The target is a two-component sensor kinase/response regulator hybrid from Zetaproteobacteria, possibly just one domain of it: MRGNMSHKSKKLLLVDDDQTVLKLMTEVLTDFGHCVTSVPSARHALNHFTSAGQAFDLLITDICMPGMNGVELIKAVRAHNGTLPIIAISGFSEPEDQNEIAHYDARMLTKPVDFQTLKQTIDAL

The starting binder is a 91-residue minibinder: MSEKGLKLLSELFDLFEKAAGAVNSKKNGVDEDDFIEIQEDYMDLADEAEDELDEDGDPKAAKLLSKFNNLFQKLPYRYRRRRRRRRRRRR

Co-folded model of the target and the binder:
């Protein structure tokens, strides 16, 4: 069976510092019909943008990560790519984080993640 | 995948994240009783989801549920050995 009948498969970069959550979300996004590269930190994610080996259609990142957090990652990615769609996943959205994420032209989804909303958000990009 | 399947999997994912957070917490003081409660909630919902998704014929949701369950049982070794052997055997 072909994967996505009504929507194009996208190349996704998925960032989360929890390896078991990374594996599970990768299975969900793969079932949605996408190709997923998952990395455990913002620094690993940035390596993909500085090592021009692979172009991505969408960045999905958790906000709360140790070291460089998701907001800092988004800023750094925007310095390299101003048009890449970005979805930020946040446990609690503070007004300051919401303003900053919107300033860098990224979309925020709040936890708990609703998979129907996630799927629709990806399909709309 | 059906809207029902996506909803059940979303709820299971939330419980999975809570369980993983309890296991992988860098905080001292992860309580074994708290993990056991989350684990029991997950197992109860997963059993309900297995019945409902199989009965409704939602094979994509059922397949993804199986992957959730496989990854969940790889959380702490104690849970995997004790709960899966005792609760999953019906025969």
């Amino acid at each position: 069976m072909r994967g996505n009948m009504s929507h194009k498969s996208k190349k996704l970069l998925l960032v989360d510092d929890d390896q078991t959550v990374l594996k599970l979300m990768t299975e969900v996004l793969t079932d949605f019909g996408h190709c997923v590269t998952s990395v455990p930190s913002a620094r690993h994610a940035l390596n993909h943008f500085t090592s021009a080996g692979q172009a991505f259609d969408l960045l999905i990142t958790d906000i709360c990560m140790p070291g460089m957090n998701g907001v800092e990652l988004i800023k750094a990615v925007r310095a390299h790519n101003g048009t890449l769609p970005i979805i930020a996943i946040s446990g609690f959205s503070e007004p300051e984080d919401q303003n900053e994420i919107a300033h860098y032209d990224a979309r925020m989804l709040t936890k708990p993640v609703d998979f129907q909303t996630l799927k629709q958000t990806i399909d709309a990009l | 995948m059906s809207e029902k399947g996506l909803k059940l999997l979303s709820e299971l994912f939330d419980l999975f994240e809570k369980a993983a957070g309890a296991v992988n917490s860098k905080k001292n003081g992860v309580d074994e009783d708290d993990f056991i409660e989350i684990q029991e909630d997950y197992m109860d919902l997963a059993d309900e989801a297995e019945d409902e998704l199989d009965e409704d014929g939602d094979p994509k949701a059922a397949k993804l549920l199986s992957k959730f369950n496989n990854l969940f049982q790889k959380l702490p070794y104690r849970y995997r050995r004790r709960r899966r052997r005792r609760r999953r055997r019906r025969r």

The site combines a helical stretch of the target, from Thr20 to Phe32, with the loop around Asp17 and the segment from Lys111 to Lys119. The binder meets it mainly with its first and third helices. Every structure and effect described here is computed, and none has been confirmed by experiment. Each design mutates the baseline, meaning the best binder so far, and is compared with it.

The first design is F13L+A20L. Binder Phe13 rests against target Val21, Leu24, Met25 and Phe115, while binder Ala20 grazes target Asp18 and Thr20. Following these mutations, the complex is predicted to be less stable, so the baseline stays. Leu13 keeps only target Leu24 and Phe115. Binder Leu20 reaches target Thr20, but binder Leu75 loses it. Leucine probably fills the hydrophobic hollow less fully than the ring does.

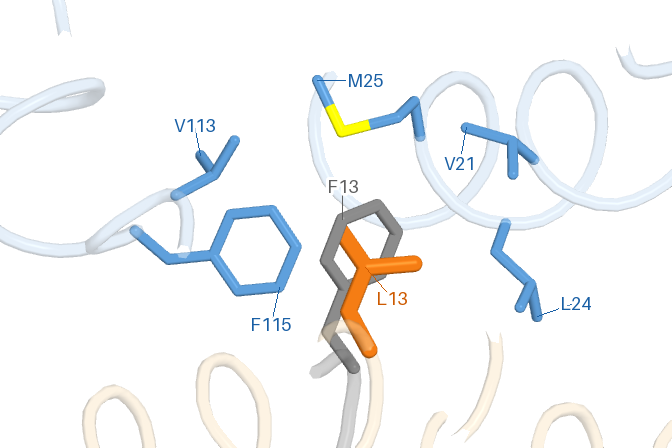
F13L beside target Val21, Leu24, Met25 and Phe115, with the old side chain gray, the new one orange and target residues blue. The close-ups each come from a single predicted structure, whose polar contacts are dashed; the text counts only contacts that most of the models share.

In D14N+N24R, binder Asp14 starts against target Pro112, and binder Asn24 only brushes target Asp18. The pair is neutral with respect to predicted affinity and is not kept. Asn14 retains the proline contact, so the charge there seems dispensable. Arg24 forms salt bridges with target Asp17 and Asp18, though exposed ion pairs often gain little over contact with water.

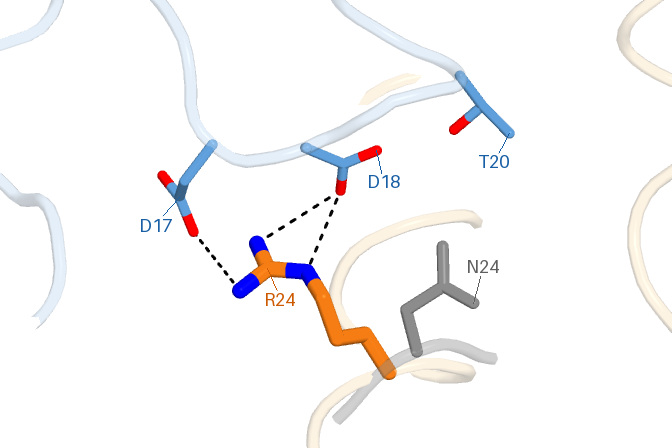
N24R with target Asp17, Asp18 and Thr20.

Next comes S10W+F16Y. Binder Ser10 hydrogen-bonds to the backbone of target Phe115, and binder Phe16 lies on target Thr20 and Leu24. Against the baseline, the computed outcome is strongly negative for binding, and the design is dropped. The complex cannot be placed reliably. Tryptophan plausibly has no room where a small serine nestles against the target backbone, though the tyrosine may contribute.

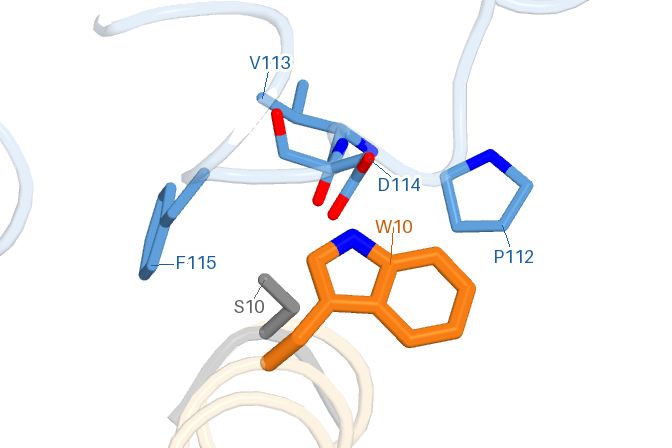
S10W laid onto the baseline pose, near target Pro112, Val113, Asp114 and Phe115.

M1L+L75A changes binder Met1, which skims target Asp31, and binder Leu75, which sits on target Thr20. With these mutations present, modelled binding appears diminished, and neither is kept. Leu1 finds target Phe32, but Ala75 hardly reaches the threonine. The lost packing may outweigh a contact made by the chain's end, which is often mobile.

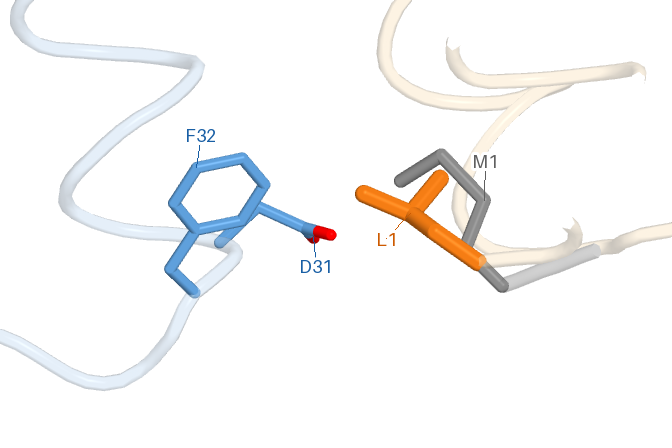
M1L with target Asp31 and Phe32.

E3R+F13L alters binder Glu3, which leans on target Gln116, and again replaces the ring at 13 in its hydrophobic hollow. If these are applied, binding is expected to go down, so the baseline holds. Arg3 still touches the glutamine. Leu13 keeps target Met25 this time but again misses Val21, and binder Leu75 again leaves target Thr20. Two setbacks sharing F13L point toward the leucine, although it is never tried alone.

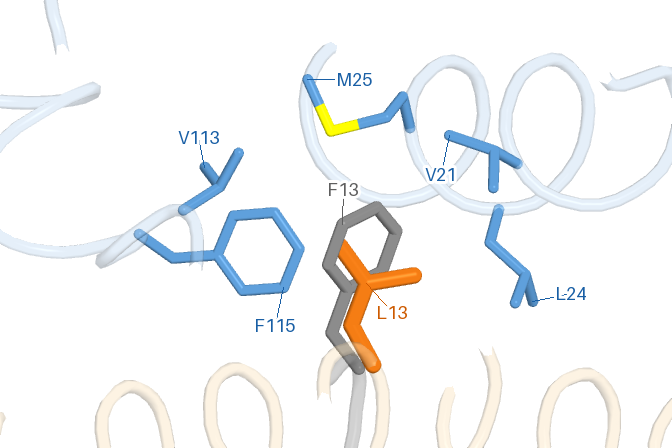
F13L among target Val21, Leu24, Met25, Val113 and Phe115.

In L9D+F16M, binder Leu9 begins against target Phe115, and binder Phe16 against target Thr20 and Leu24. Following the change, the predicted complex is far less stable, and the design is set aside. No dependable binding arrangement emerges. Burying a carboxylate beside a phenyl ring should be costly, and flexible methionine may be a poor substitute for a flat aromatic face.

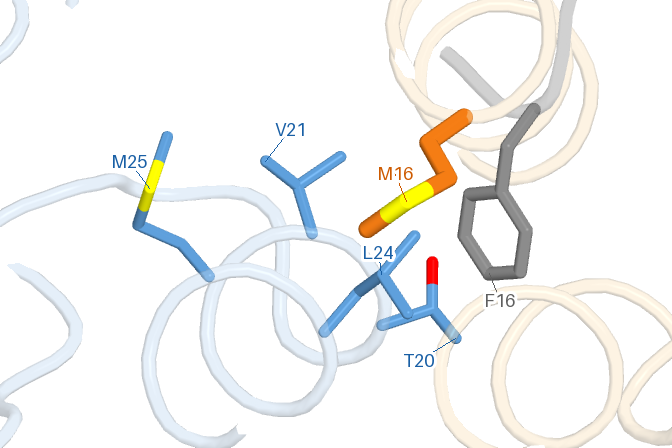
F16M superimposed on the baseline pose, with target Thr20, Val21, Leu24 and Met25.

L6A+N24L replaces binder Leu6, which touches target Phe32 and Gln116, and binder Asn24, at the fringe of target Asp18. These substitutions sharply reduce predicted affinity and are discarded. Ala6 keeps the glutamine but loses Phe32, while binder Leu24 presses on the aspartate. Shortening the side chain probably uncovers a hydrophobic patch, and leucine offers an acidic residue no polar partner.

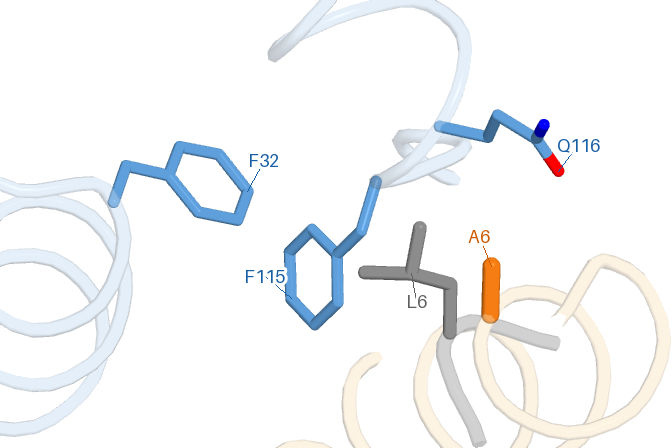
L6A with target Phe32, Phe115 and Gln116.

Four mutations arrive together in F16Y+E17R+N24H+L64N. Binder Phe16 covers target Thr20 and Leu24, and binder Asn24 is just within reach of target Asp18. Binder Glu17 touches target Val21 and forms a salt bridge with Lys111, despite nearby Asp16. Binder Leu64 spans target Glu27, Val28 and Asp31. The computed outcome is negative for binding, leaving the baseline in place.

Tyr16 hydrogen-bonds to target Thr20 but loses Leu24. Arg17 pairs with target Asp16 yet now faces the like charge of Lys111, trading one repulsion for another. His24 makes no lasting contact, and Asn64 exchanges its packing for a hydrogen bond to target Asp31. The new polar bonds apparently do not repay the lost hydrophobic contact.

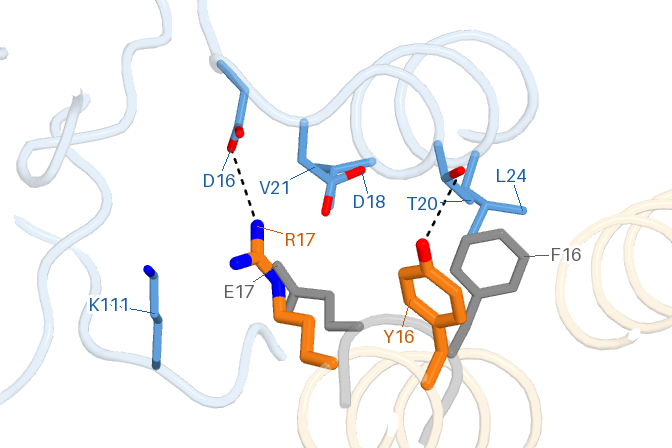
E17R and F16Y with target Asp16, Thr20, Val21, Leu24 and Lys111.

F13N+D14S+E17A+L64F changes the binder's ring in the hollow, its contact with target Pro112, its salt bridge to target Lys111 and its leucine over target Val28. In their presence, predicted binding appears greatly diminished, and none is retained. The binder has no well-defined position. Polar asparagine in the hydrophobic center is a likely cause, but the four effects cannot be separated.

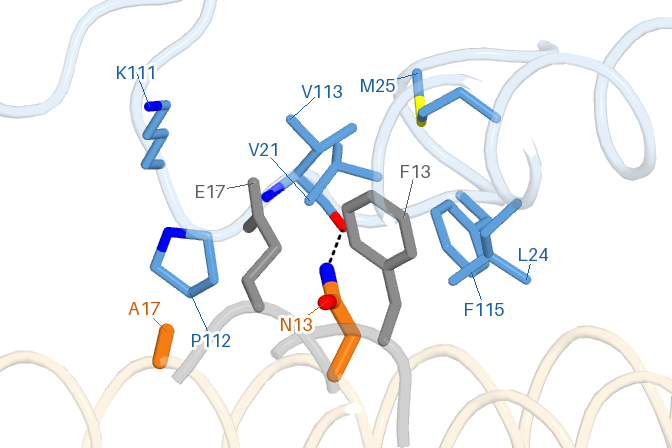
F13N and E17A with target Val21, Leu24, Met25, Lys111 and Phe115.

F16N+K60L removes the binder's ring from target Thr20 and Leu24 and replaces binder Lys60, which scarcely meets target Asp31. If both are applied, binding is expected to fall steeply, so the baseline stands. Again the placement is uncertain. Since the lysine contacts so little, losing the ring is the more natural explanation.

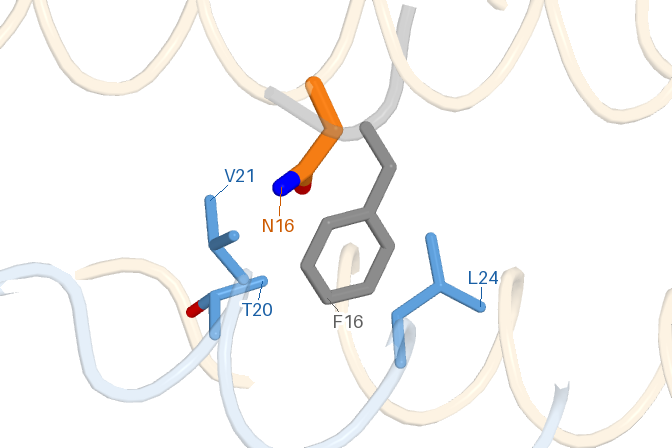
F16N with target Thr20, Val21 and Leu24.

K60Q+L71F changes that same lysine near target Asp31, along with binder Leu71, which lies across target Lys23 and Leu24. Following these mutations, the complex is predicted to be more stable, and this becomes the baseline. Gln60 hydrogen-bonds to target Asp31, including its backbone. Phe71 keeps both earlier partners and adds target Glu27. A well-placed amide and a broader hydrophobic face could each help.

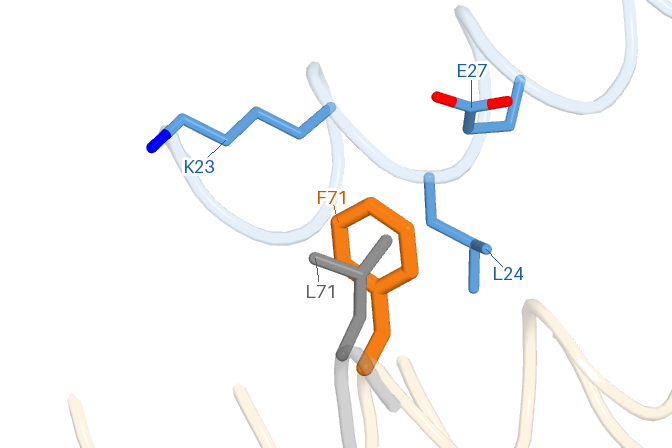
L71F with target Lys23, Leu24 and Glu27.

The next design is L6F+D14Y+E17V+F71I. In the new baseline, binder Leu6 touches target Phe32, Phe115 and Gln116. Binder Asp14 and Glu17 still meet target Pro112 and Lys111, respectively, and binder Phe71 spans target Lys23, Leu24 and Glu27. The substitutions greatly reduce predicted affinity and are dropped. Phe6 gains target Lys119 but loses Phe32, and Tyr14 stays on the proline. Val17 loses contact altogether, and Ile71 holds only target Lys23, which together could explain the decline.

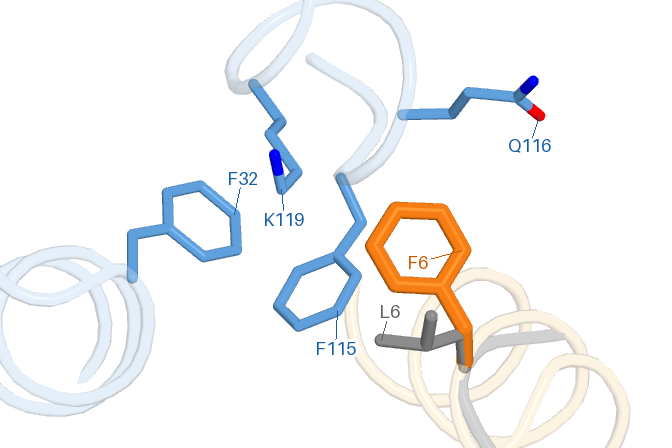
L6F with target Phe32, Phe115, Gln116 and Lys119, the old binder laid onto the new pose.

In S10N+F16L+A20V+L64F, binder Ser10 starts bonded to the backbone of target Phe115, and binder Phe16 covers target Thr20, Val21 and Leu24. Binder Ala20 skirts target Asp18, Thr20 and Val21, while binder Leu64 touches target Val28 and Asp31. Compared with the baseline, the computed outcome is strongly negative, and nothing carries forward.

Asn10 keeps the backbone bond and adds one to target Asp114, Val20 meets target Thr20, and Phe64 adds target Phe32. However, Leu16 retains only target Leu24, and binder Glu3, Leu6 and Leu9 lose target Gln116, Phe32 and Phe115, respectively. The bulkier residues may be nudging the first helix out of its seat.

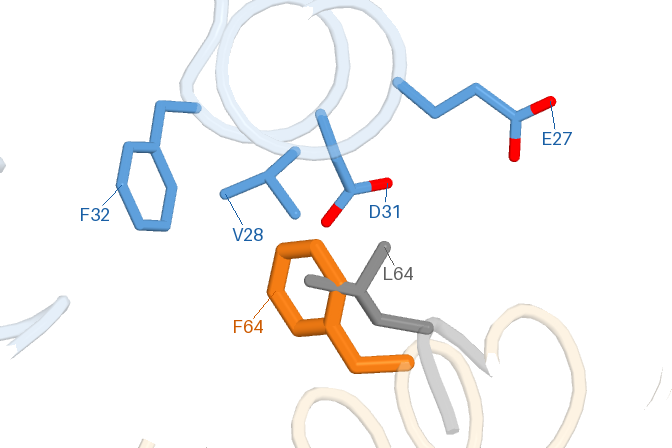
L64F with target Glu27, Val28, Asp31 and Phe32.

E3Q+L9K changes binder Glu3, now hydrogen-bonded to target Gln116, and binder Leu9, which rests on target Phe115. With this pair, modelled binding appears much diminished, and the baseline remains. No trustworthy complex is obtained. Glutamine is a mild replacement, so suspicion falls on the lysine: like aspartate earlier, it puts a charge at a position facing an aromatic ring.

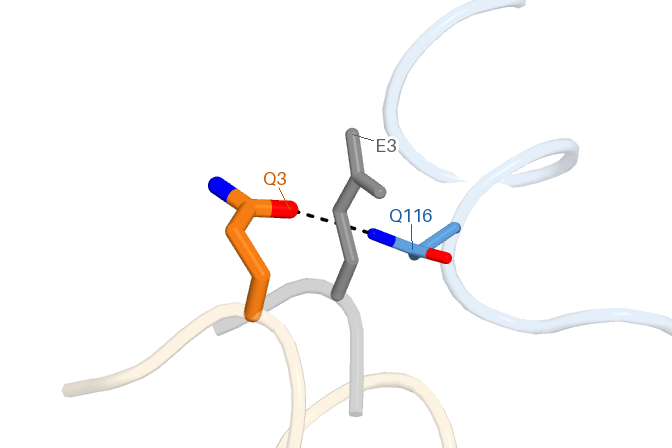
E3Q beside target Gln116.

E3A+L6F+N24K+I36Y alters binder Glu3 and Asn24, hydrogen-bonded to target Gln116 and Asp18, respectively. It also changes binder Leu6, against target Phe32, Phe115 and Gln116, and binder Ile36, on the second helix away from the target. If these are applied, binding is expected to go up, and all four enter the baseline.

Phe6 keeps the leucine's partners and adds target Lys119, while binder Lys24 forms a salt bridge with target Asp17. Ala3 nearly lets go of the glutamine, and Tyr36 makes no stable target contact. Fuller packing and charge pairing are plausible contributors. Phe6 also appeared in a much poorer design, where it missed target Phe32, so any benefit seems to depend on context.

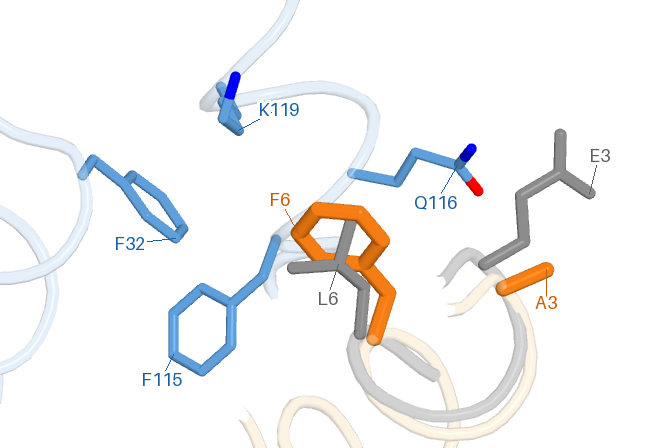
L6F and E3A with target Phe32, Phe115, Gln116 and Lys119.

G5I+L9F+D14N+F71H changes binder Gly5, which has no regular partner, and binder Leu9 and Asp14, on target Phe115 and Pro112. It also replaces binder Phe71 over target Lys23, Leu24 and Glu27. Following these mutations, the predicted complex is about equally stable, so the baseline is unchanged. Ile5 stays clear of the target, and Phe9 and Asn14 preserve their contacts. His71 keeps the packing on target Lys23 and Leu24 and hydrogen-bonds to Glu27. These replacements seem to preserve the chemistry that matters, though gains and losses could cancel.

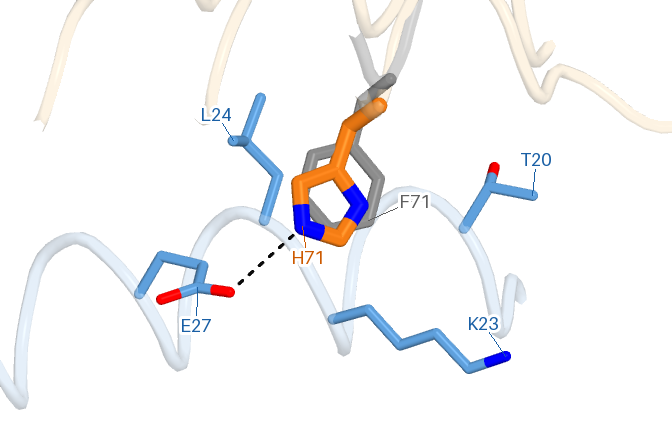
F71H with target Thr20, Lys23, Leu24 and Glu27.

A22I+L45K changes binder Ala22 and Leu45, on the first and second helices, neither in steady contact with the target. The substitutions are neutral for predicted affinity and are not kept. The new side chains also stay off the target, which probably explains the indifference.

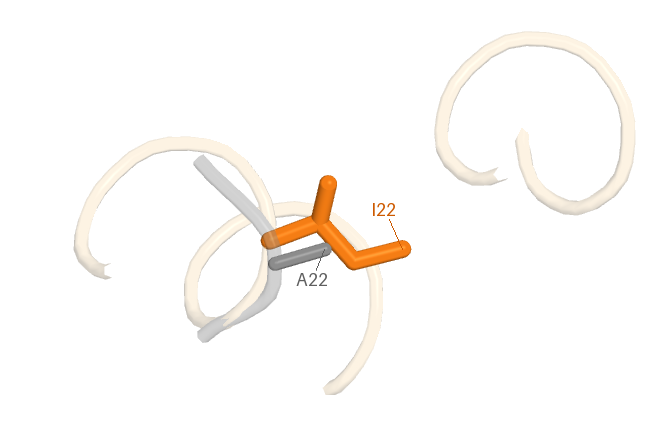
A22I, with no target residue close enough to draw.

F6A+F16I replaces binder Phe6, against target Phe32, Phe115, Gln116 and Lys119, and binder Phe16, against target Thr20, Val21 and Leu24. The computed outcome is strongly negative for binding, and the baseline stays. Ala6 holds only target Gln116 and Ile16 only target Leu24, and binder Lys24 loses its salt bridge. Removing both rings likely loosens the first helix along much of its length.

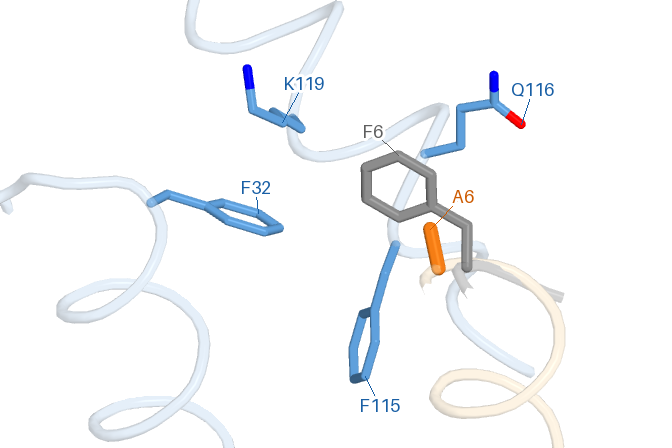
F6A with target Phe32, Phe115, Gln116 and Lys119.

The best design overall carries E3A+L6F+N24K+I36Y+K60Q+L71F. It has a confidently modelled interface and is predicted to bind far better than the start: MSAKGFKLLSELFDLFEKAAGAVKSKKNGVDEDDFYEIQEDYMDLADEAEDELDEDGDPQAAKLLSKFNNFFQKLPYRYRRRRRRRRRRRR

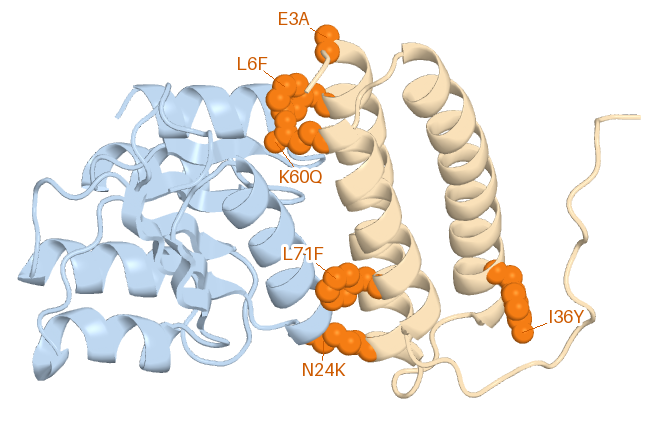
The whole final complex, target pale blue and binder pale orange, with side chains that differ from the start as orange spheres.

For this target, the predictions favor broad hydrophobic coverage of its Val21, Leu24, Met25, Val28, Phe32 and Phe115. On the binder, that means phenylalanine at 13 and 16, a large hydrophobic residue at 6, and leucine or phenylalanine at 9. The third helix contributes Leu64, the untested Phe68 and preferably a ring at 71, with Leu75 just beyond it. Small Ser10 suits the close approach to the target backbone.

Around this core, the favored binder has Glu17 facing target Lys111, a positive residue at 24 near target Asp17 and Asp18, Gln60 bonded to target Asp31, and the untested Lys67 paired with target Glu27. Because mutations always come in groups, these individual preferences are inferences. The predictions argue against charge at binder position 9, alanine at 6, bulk at 10, smaller or polar replacements at 13 and 16, and giving up hydrophobic packing to gain a hydrogen bond.